An arginine on one strand of the target, a carboxypeptidase regulatory-like domain-containing protein from Sphingobacterium, marked the site examined here. Around it lay strands bearing valines and lysines, and a loop with two consecutive asparagines. The binder was a 114-residue nanobody (VHH), numbered sequentially rather than by an antibody scheme. All structures and binding effects described here were predicted by computation, not measured in a laboratory.

Target sequence: MKKLVTLITFCLMYLFSFAQGNVEVKGKVTDENGQAIAKAEVVINNTTHTLTTNEKGEFSINLPEGKYVIKVSKLAYGTKRVVLEVVSDTQVDVSLEKIKRSKTSRA

Starting nanobody sequence: QVQLVETGGGLVQPGGSLRLSCTASGFTFSKKDMTWYRQAPGKQRELVAVIDPDGSYTNYTDSVRGRFTISRDNTKNMVYLQMNSLKPEDTAVYYCNVFDSNSWGQGTQVTVSS

Co-folded model of the target and the binder:
Amino acid sequence: MKKLVTLITFCLMYLFSFAQGNVEVKGKVTDENGQAIAKAEVVINNTTHTLTTNEKGEFSINLPEGKYVIKVSKLAYGTKRVVLEVVSDTQVDVSLEKIKRSKTSRA
Amino acid sequence: QVQLVETGGGLVQPGGSLRLSCTASGFTFSKKDMTWYRQAPGKQRELVAVIDPDGSYTNYTDSVRGRFTISRDNTKNMVYLQMNSLKPEDTAVYYCNVFDSNSWGQGTQVTVSS
């Protein structure tokens, strides 16, 4: 029956999309000496997600596969930006430097 | 409200160049990161490039690094994308946006074909 086949096709496409949808992105934020930075703000482009790091400097979020800019900042530190391609479970490490001079940072 | 107008797209041959422009309004342009995205038919919109408020930081996705250059003019509220060494896989509608906006312009079509 054509309607049943069409419904099954939509269900299979939906399930397939879910299986390729979200992956876990983990991160750790440290200072230039490798010390964890807690309560750093993590913002991801074109999303509503705003996160903060825990006491170990860690954050985690589930994101669809895609390309992102992750912006990490903390009061009295510079802001760091990382371009990231998310295709599978991903680890990203970010090092912030304390503000002490005119800033130009590479990510 | 955020408004974005993209221009400069067109039809070019592989290896060619185009310069896209984006006029932005409805926010404090000089204090915001700006981004370029592209969307090929049947695909999700994907990030292309990012530039910080004063232009001192730029970055790109690997597929365009070395070929595309993002720049901005804060006196004109404009962001640009210089696209060199264009390939057929660069064919897409190109959009600019502010880092954290859900508002989109119409985009500008770039078609790279022989």
């Amino acid at each position: 029956m054509k309607k049943l086949v069409t419904l099954i096709t939509f269900c299979l496409m939906y399930l397939f999309s879910f299986a390729q949808g979200n992956v876990e992105v983990k991160g750790k934020v440290t200072d230039e000496n490798g010390q964890a930075i807690a309560k750093a703000e993590v913002v991801i482009n074109n999303t509503t997600h705003t996160l903060t790091t825990n006491e170990k400097g860690e954050f985690s979020i589930n994101l669809p596969e895609g390309k992102y800019v992750i912006k990490v900042s903390k009061l009295a530190y510079g802001t760091k930006r990382v371009v990231l391609e998310v295709v599978s479970d991903t680890q990203v490490d970010v090092s912030l430097e304390k503000i002490k001079r005119s800033k130009t940072s590479r990510a | 409200q955020v408004q974005l107008v993209e221009t400069g797209g067109g039809l070019v041959q592989p290896g060619g160049s185009l310069r896209l422009s984006c006029t932005a309004s409805g926010f404090t342009f000089s204090k915001k990161d700006m981004t370029w995205y592209r969307q090929a038919p049947g695909k999700q919109r994907e990030l292309v490039a990012v530039i910080d408020p004063d232009g001192s930081y730029t970055n790109y996705t690997d597929s365009v690094r070395g070929r595309f250059t993002i720049s901005r003019d804060n006196t004109k509220n404009m962001v640009y994308l210089q696209m060199n060494s264009l390939k057929p896989e660069d064919t897409a509608v190109y959009y600019c946006n502010v880092f954290d906006s859900n508002s989109w312009g119409q985009g500008t079509q770039v078609t790279v074909s022989s």

In the starting model, binder D33 in CDR1 formed a salt bridge with target R81, and Y57 in CDR2 rested against the same arginine. F99 in CDR3 lay among target V43, I44, N45, V69 and K71. In the binder's framework, Y37 hydrogen-bonded to target N45, while E46, L47, T61 and S63 gathered around target K67. Each variant carried one substitution in the binder and was compared with the baseline, the best design up to that point, initially the starting sequence.

As a result of N102G, in CDR3, predicted affinity for the target fell. The asparagine had only grazed target N46, yet the glycine variant could not be placed on the target with confidence. So marginal a contact did not explain the loss.

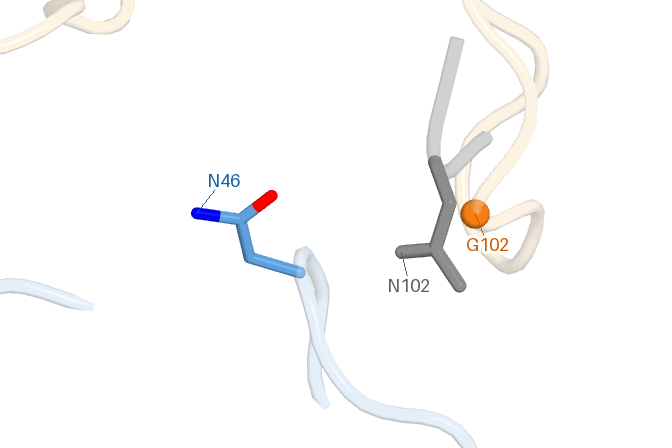
N102G is shown near target N46, with the old side chain in gray, the new residue in orange and target residues in blue. Throughout, dashed lines are the polar contacts of just the one model drawn; the discussion ignores those that don't recur across predictions.

When D33H was introduced into CDR1, the computed verdict was a large impairment. The aspartate had both lain against target R81 and paired with its charge, whereas the histidine variant had no reliable binding pose. Histidine is mostly uncharged at neutral pH and presumably could not replace that salt bridge.

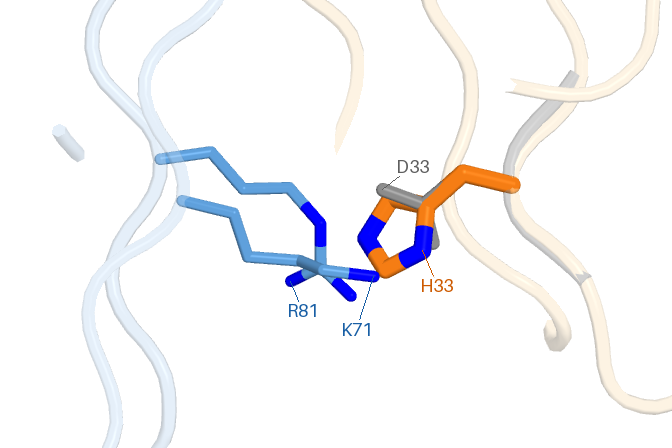
D33H is overlaid on the baseline pose, with target K71 and R81.

Next to the baseline, the CDR2 variant P53Y was predicted to bind far worse. The proline had made only glancing contact with target R81, and with tyrosine the position of the binder became uncertain. A large ring may have crowded the arginine, or the loop may have needed proline's restricted backbone.

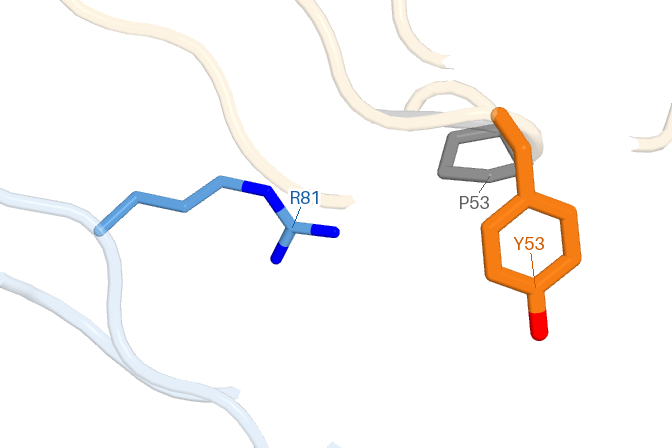
P53Y is superposed on the baseline pose beside target R81.

The D100N variant, modelled with the target, appeared to be a much weaker binder. This CDR3 aspartate had no persistent target contact, and its neutral amide counterpart gave no dependable complex. The contacts offered no explanation, although an indirect effect on the neighbouring F99 was conceivable.

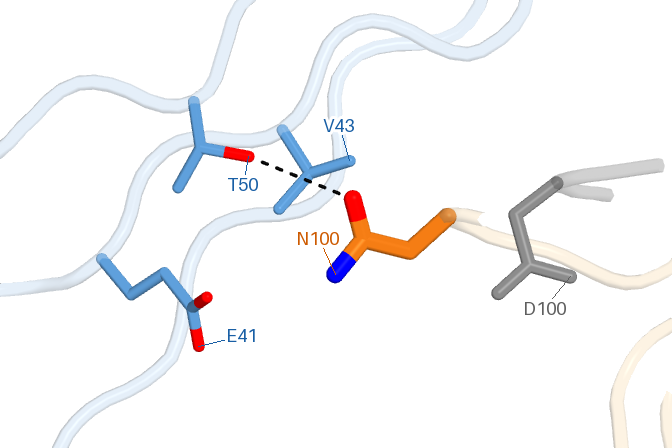
D100N is shown with target E41, V43 and T50.

With S56K introduced into CDR2, binding was expected to weaken. The serine had not engaged the target steadily, and the lysine variant lacked a well-defined pose. No particular lost contact accounted for this result.

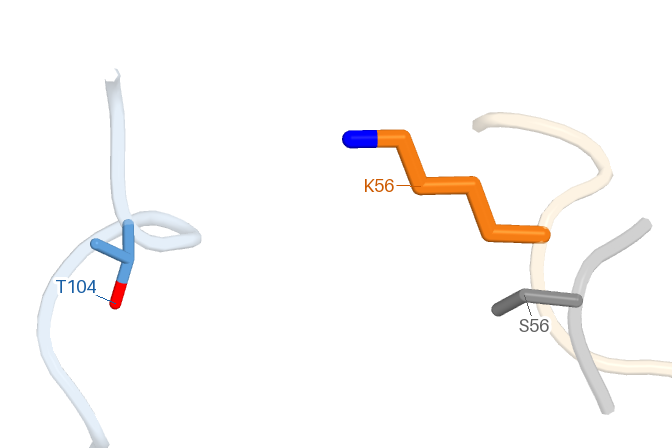
S56K is shown with target T104.

Upon D33W, the complex was predicted to form far less readily. The salt bridge to target R81 was no longer possible, and no convincing arrangement took its place. Tryptophan can stack against arginine, but here its bulk apparently did not make up for the missing carboxylate.

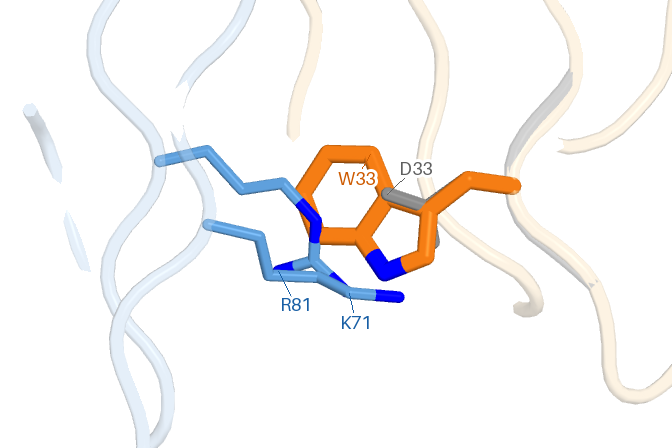
D33W is laid onto the baseline pose, with target K71 and R81.

F99Y, in CDR3, brought a large loss of computed affinity. The phenylalanine had contacted target V43, I44, N45, V69 and K71, while its backbone hydrogen-bonded to that of target N46. Tyrosine added only a hydroxyl group, yet the pose could no longer be assigned reliably. This suggested a close, largely nonpolar fit with little room for an extra polar atom.

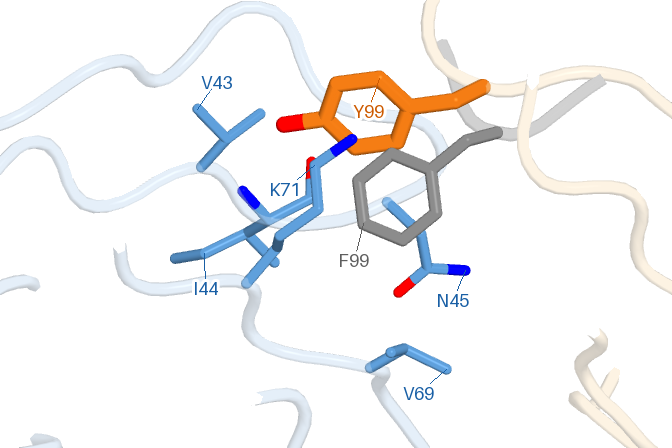
F99Y is overlaid on the baseline pose among target V43, I44, N45, V69 and K71.

For D33G, the predicted verdict was severe impairment. Glycine removed the side chain that had reached target R81, and the modelled complex was uncertain. Because the smallest residue fared as poorly as histidine and tryptophan, the missing charge seemed a likelier cause than crowding.

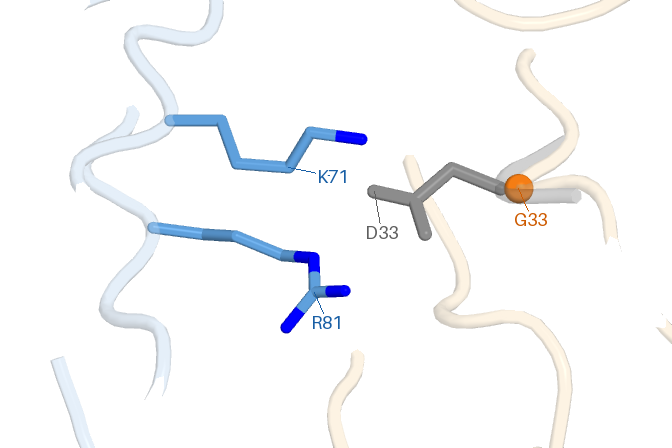
D33G is superposed on the baseline pose, with target K71 and R81.

Relative to the baseline, N102D was computed to bind far worse. The substitution put a negative charge where asparagine had brushed target N46, and no trustworthy pose resulted. The charge may have been unwelcome beside binder D100, but the contacts did not establish a cause.

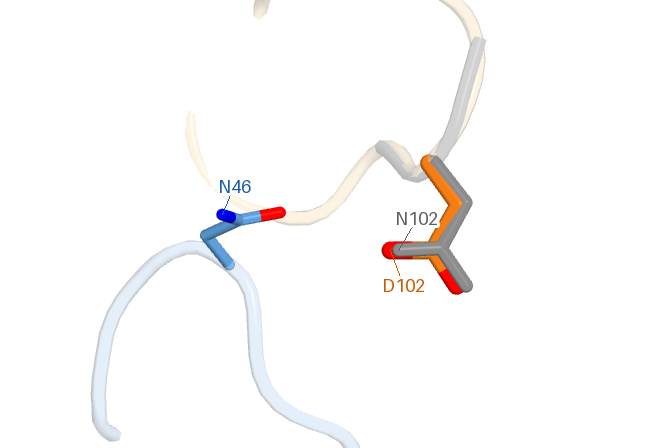
N102D is laid onto the baseline pose near target N46.

In the model, D33L looked to be a much weaker binder. Leucine resembles aspartate in its branching but offers target R81 only a hydrocarbon surface, and this variant also lacked a settled pose. The four replacements at position 33 differed widely in size and all lacked a negative charge, which pointed to the carboxylate as the feature that mattered.

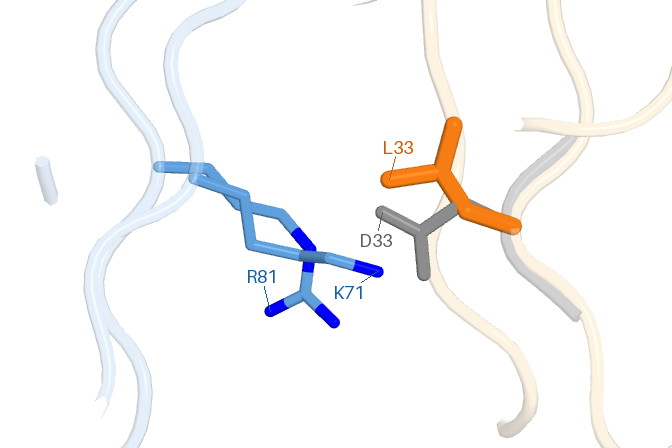
D33L is overlaid on the baseline pose, with target K71 and R81.

Introducing S56P was predicted to weaken binding. The serine had no lasting target contact to lose, yet the proline variant could not be positioned with certainty. Since lysine had also been unfavorable, CDR2 may have preferred a small, adaptable residue here, although the contacts did not show why.

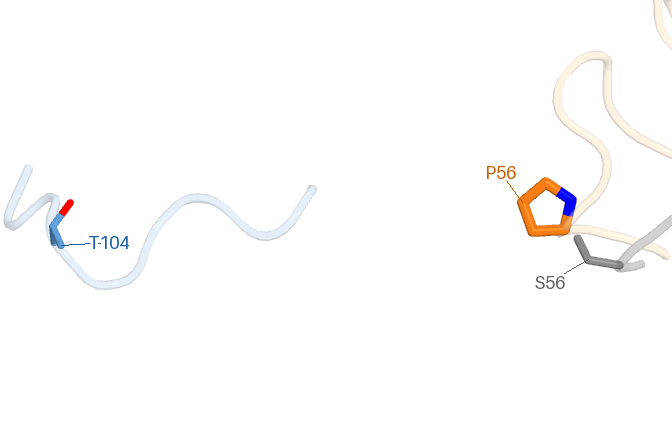
S56P is shown with target T104.

Upon F99T, the modelled complex formed much less readily, and its pose was unresolved. Threonine is too short to cover the five target residues that the phenyl ring had touched, and it also brings a hydroxyl group. Together with the tyrosine result, this implied that the patch around target V43 and V69 suited a large, wholly nonpolar side chain.

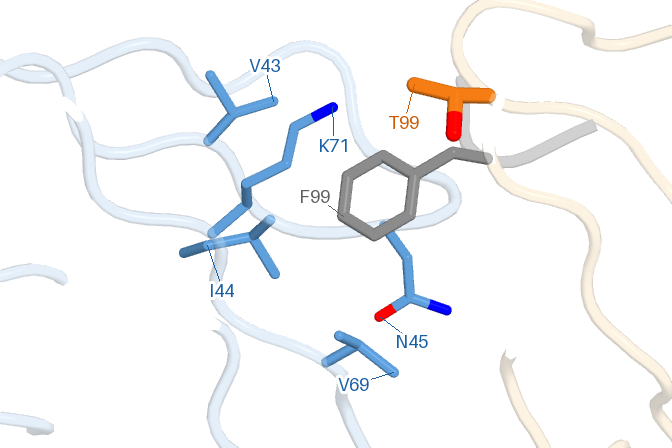
F99T is superposed on the baseline pose among target V43, I44, N45, V69 and K71.

As a result of N102S, predicted affinity was neither appreciably gained nor lost. Serine skimmed target N46 just as asparagine had, so a smaller neutral polar residue appeared to be tolerated at this edge of the interface. The starting design remained the baseline.

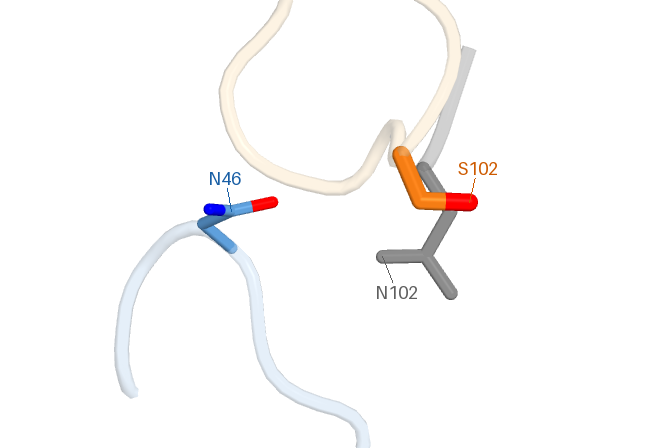
N102S is shown near target N46.

When T58R was introduced into CDR2, the computed verdict was improvement. Neither threonine nor arginine made steady contact with the target. Elsewhere, binder D33 ceased to pack against target R81, though the salt bridge remained, and binder L47 lost its contact with target V83. These changes did not explain the gain, which may have been indirect. T58R was carried forward in the new baseline.

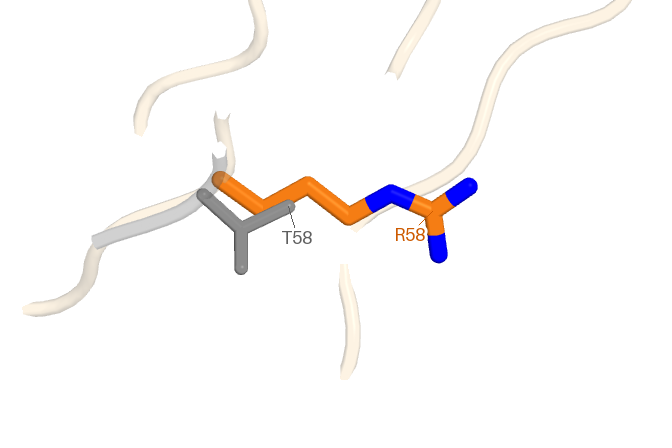
T58R is shown with no target residue close enough to be drawn.

Next to that baseline, the CDR2 variant D54N was predicted to bind about equally well. Neither the acid nor the amide held a target contact, suggesting that this charge was dispensable. A hydrogen bond from binder S63 to target K67, present in the starting model, reappeared without a net benefit. The substitution was not retained.

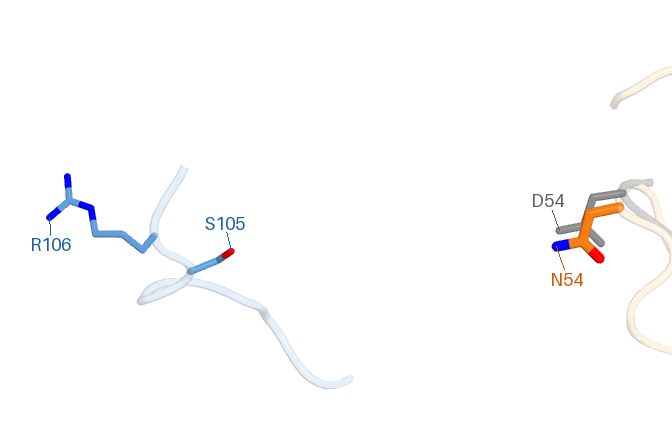
D54N is shown with target S105 and R106.

The N59G variant, altered in CDR2, emerged from modelling as a much stronger binder. The asparagine had rested on target V83, which glycine scarcely reached. However, binder D33 regained its packing against target R81, binder D52 joined it there, and binder E46 came to lie against target K67. Removing a polar side chain from a nonpolar valine may have let the binder settle closer to both basic residues. N59G joined T58R in the baseline.

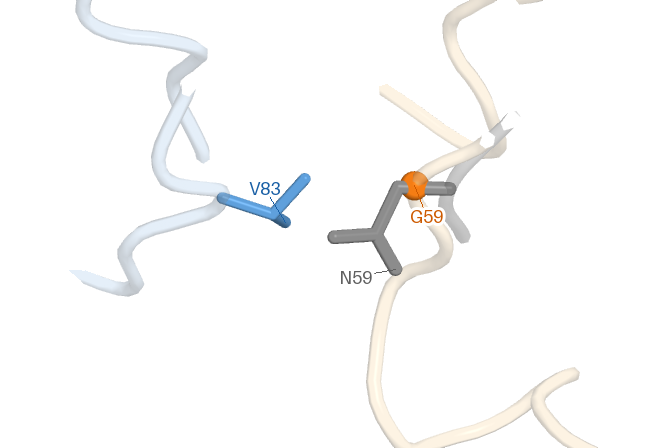
N59G is shown beside target V83.

With N102G introduced into this baseline, binding was expected to improve. The faint contact with target N46 disappeared and none replaced it, so the contacts did not account for the gain. The same substitution had been unfavorable in the starting design, indicating that its effect depended on T58R, N59G or both. This time it was kept.

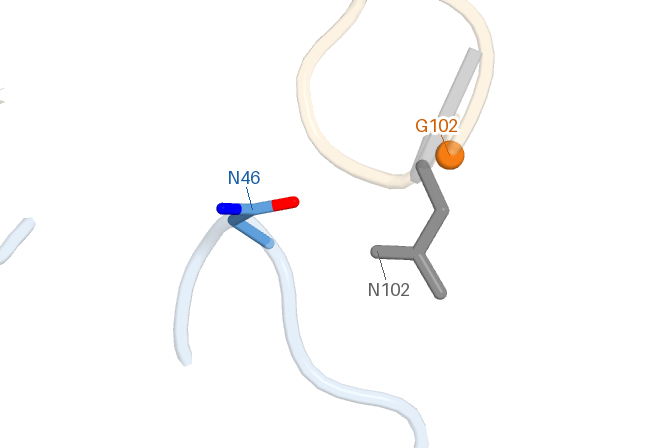
N102G is shown in the T58R/N59G background, near target N46.

Upon Y57L, in CDR2, the complex was predicted to form far less readily. The tyrosine had lain against target R81 and hydrogen-bonded to its backbone, whereas the leucine variant had no credible pose. Leucine has neither an aromatic face nor a hydroxyl group, and either absence could have been responsible. The baseline was unchanged.

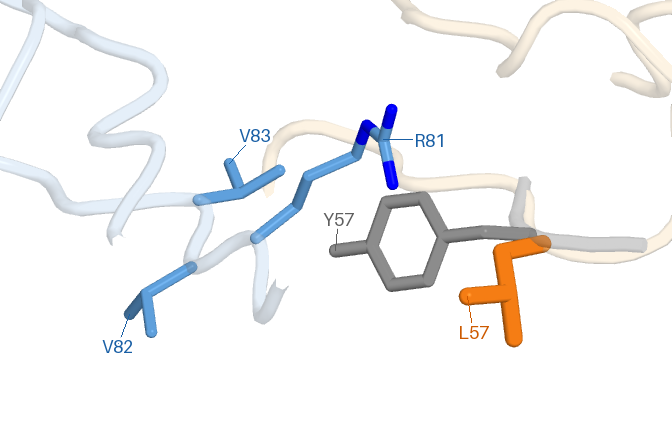
Y57L is laid onto the baseline pose, with target R81, V82 and V83.

The best design overall thus combined T58R, N59G and N102G. It was predicted to bind far better than the starting nanobody, and its interface was modelled with confidence.

Final nanobody sequence: QVQLVETGGGLVQPGGSLRLSCTASGFTFSKKDMTWYRQAPGKQRELVAVIDPDGSYRGYTDSVRGRFTISRDNTKNMVYLQMNSLKPEDTAVYYCNVFDSGSWGQGTQVTVSS

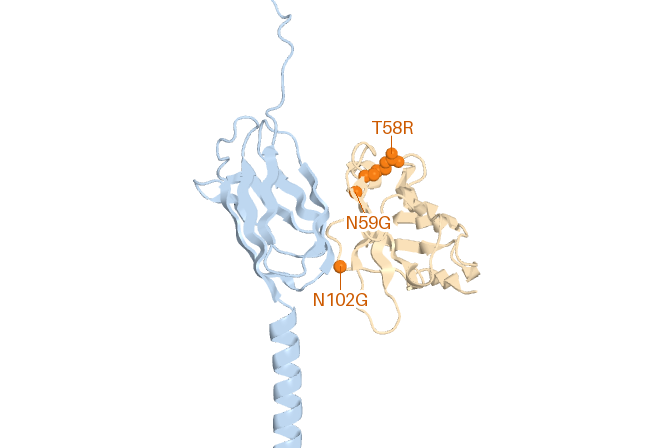
The whole final complex is shown with the target in pale blue, the binder in pale orange and the side chains that differ from the start as orange spheres.

Taken together, the predictions favored a binder that met the target's basic residues with acids and its nonpolar patch with a phenyl ring. In the final model, binder D33 formed salt bridges with target K71 and R81, D52 formed another with R81, and Y57 added packing and a hydrogen bond to that arginine's backbone. Binder F99 covered the patch around target V43 and V69. Framework residues also contributed, although they were never varied: binder E46, L47, T61 and S63 surrounded target K67, L47 also met target Y68 and V69, and Y37 hydrogen-bonded to target N45. Two like-charge pairs remained untested, binder R38 near target K67 and binder D62 near target E85.

The calculations therefore favored aspartate at binder position 33, tyrosine at 57 and phenylalanine at 99, supported by arginine at 58, glycine at 59 and, only once those two were present, glycine at 102. They argued against removing the charge at 33 or 100, shrinking or hydroxylating the ring at 99, placing leucine at 57 or aspartate at 102, and replacing P53 with tyrosine or S56 with lysine or proline. None of the three retained residues made substantial target contact, so the predicted gains appeared to come from positions beside the main contacts while those anchors were preserved.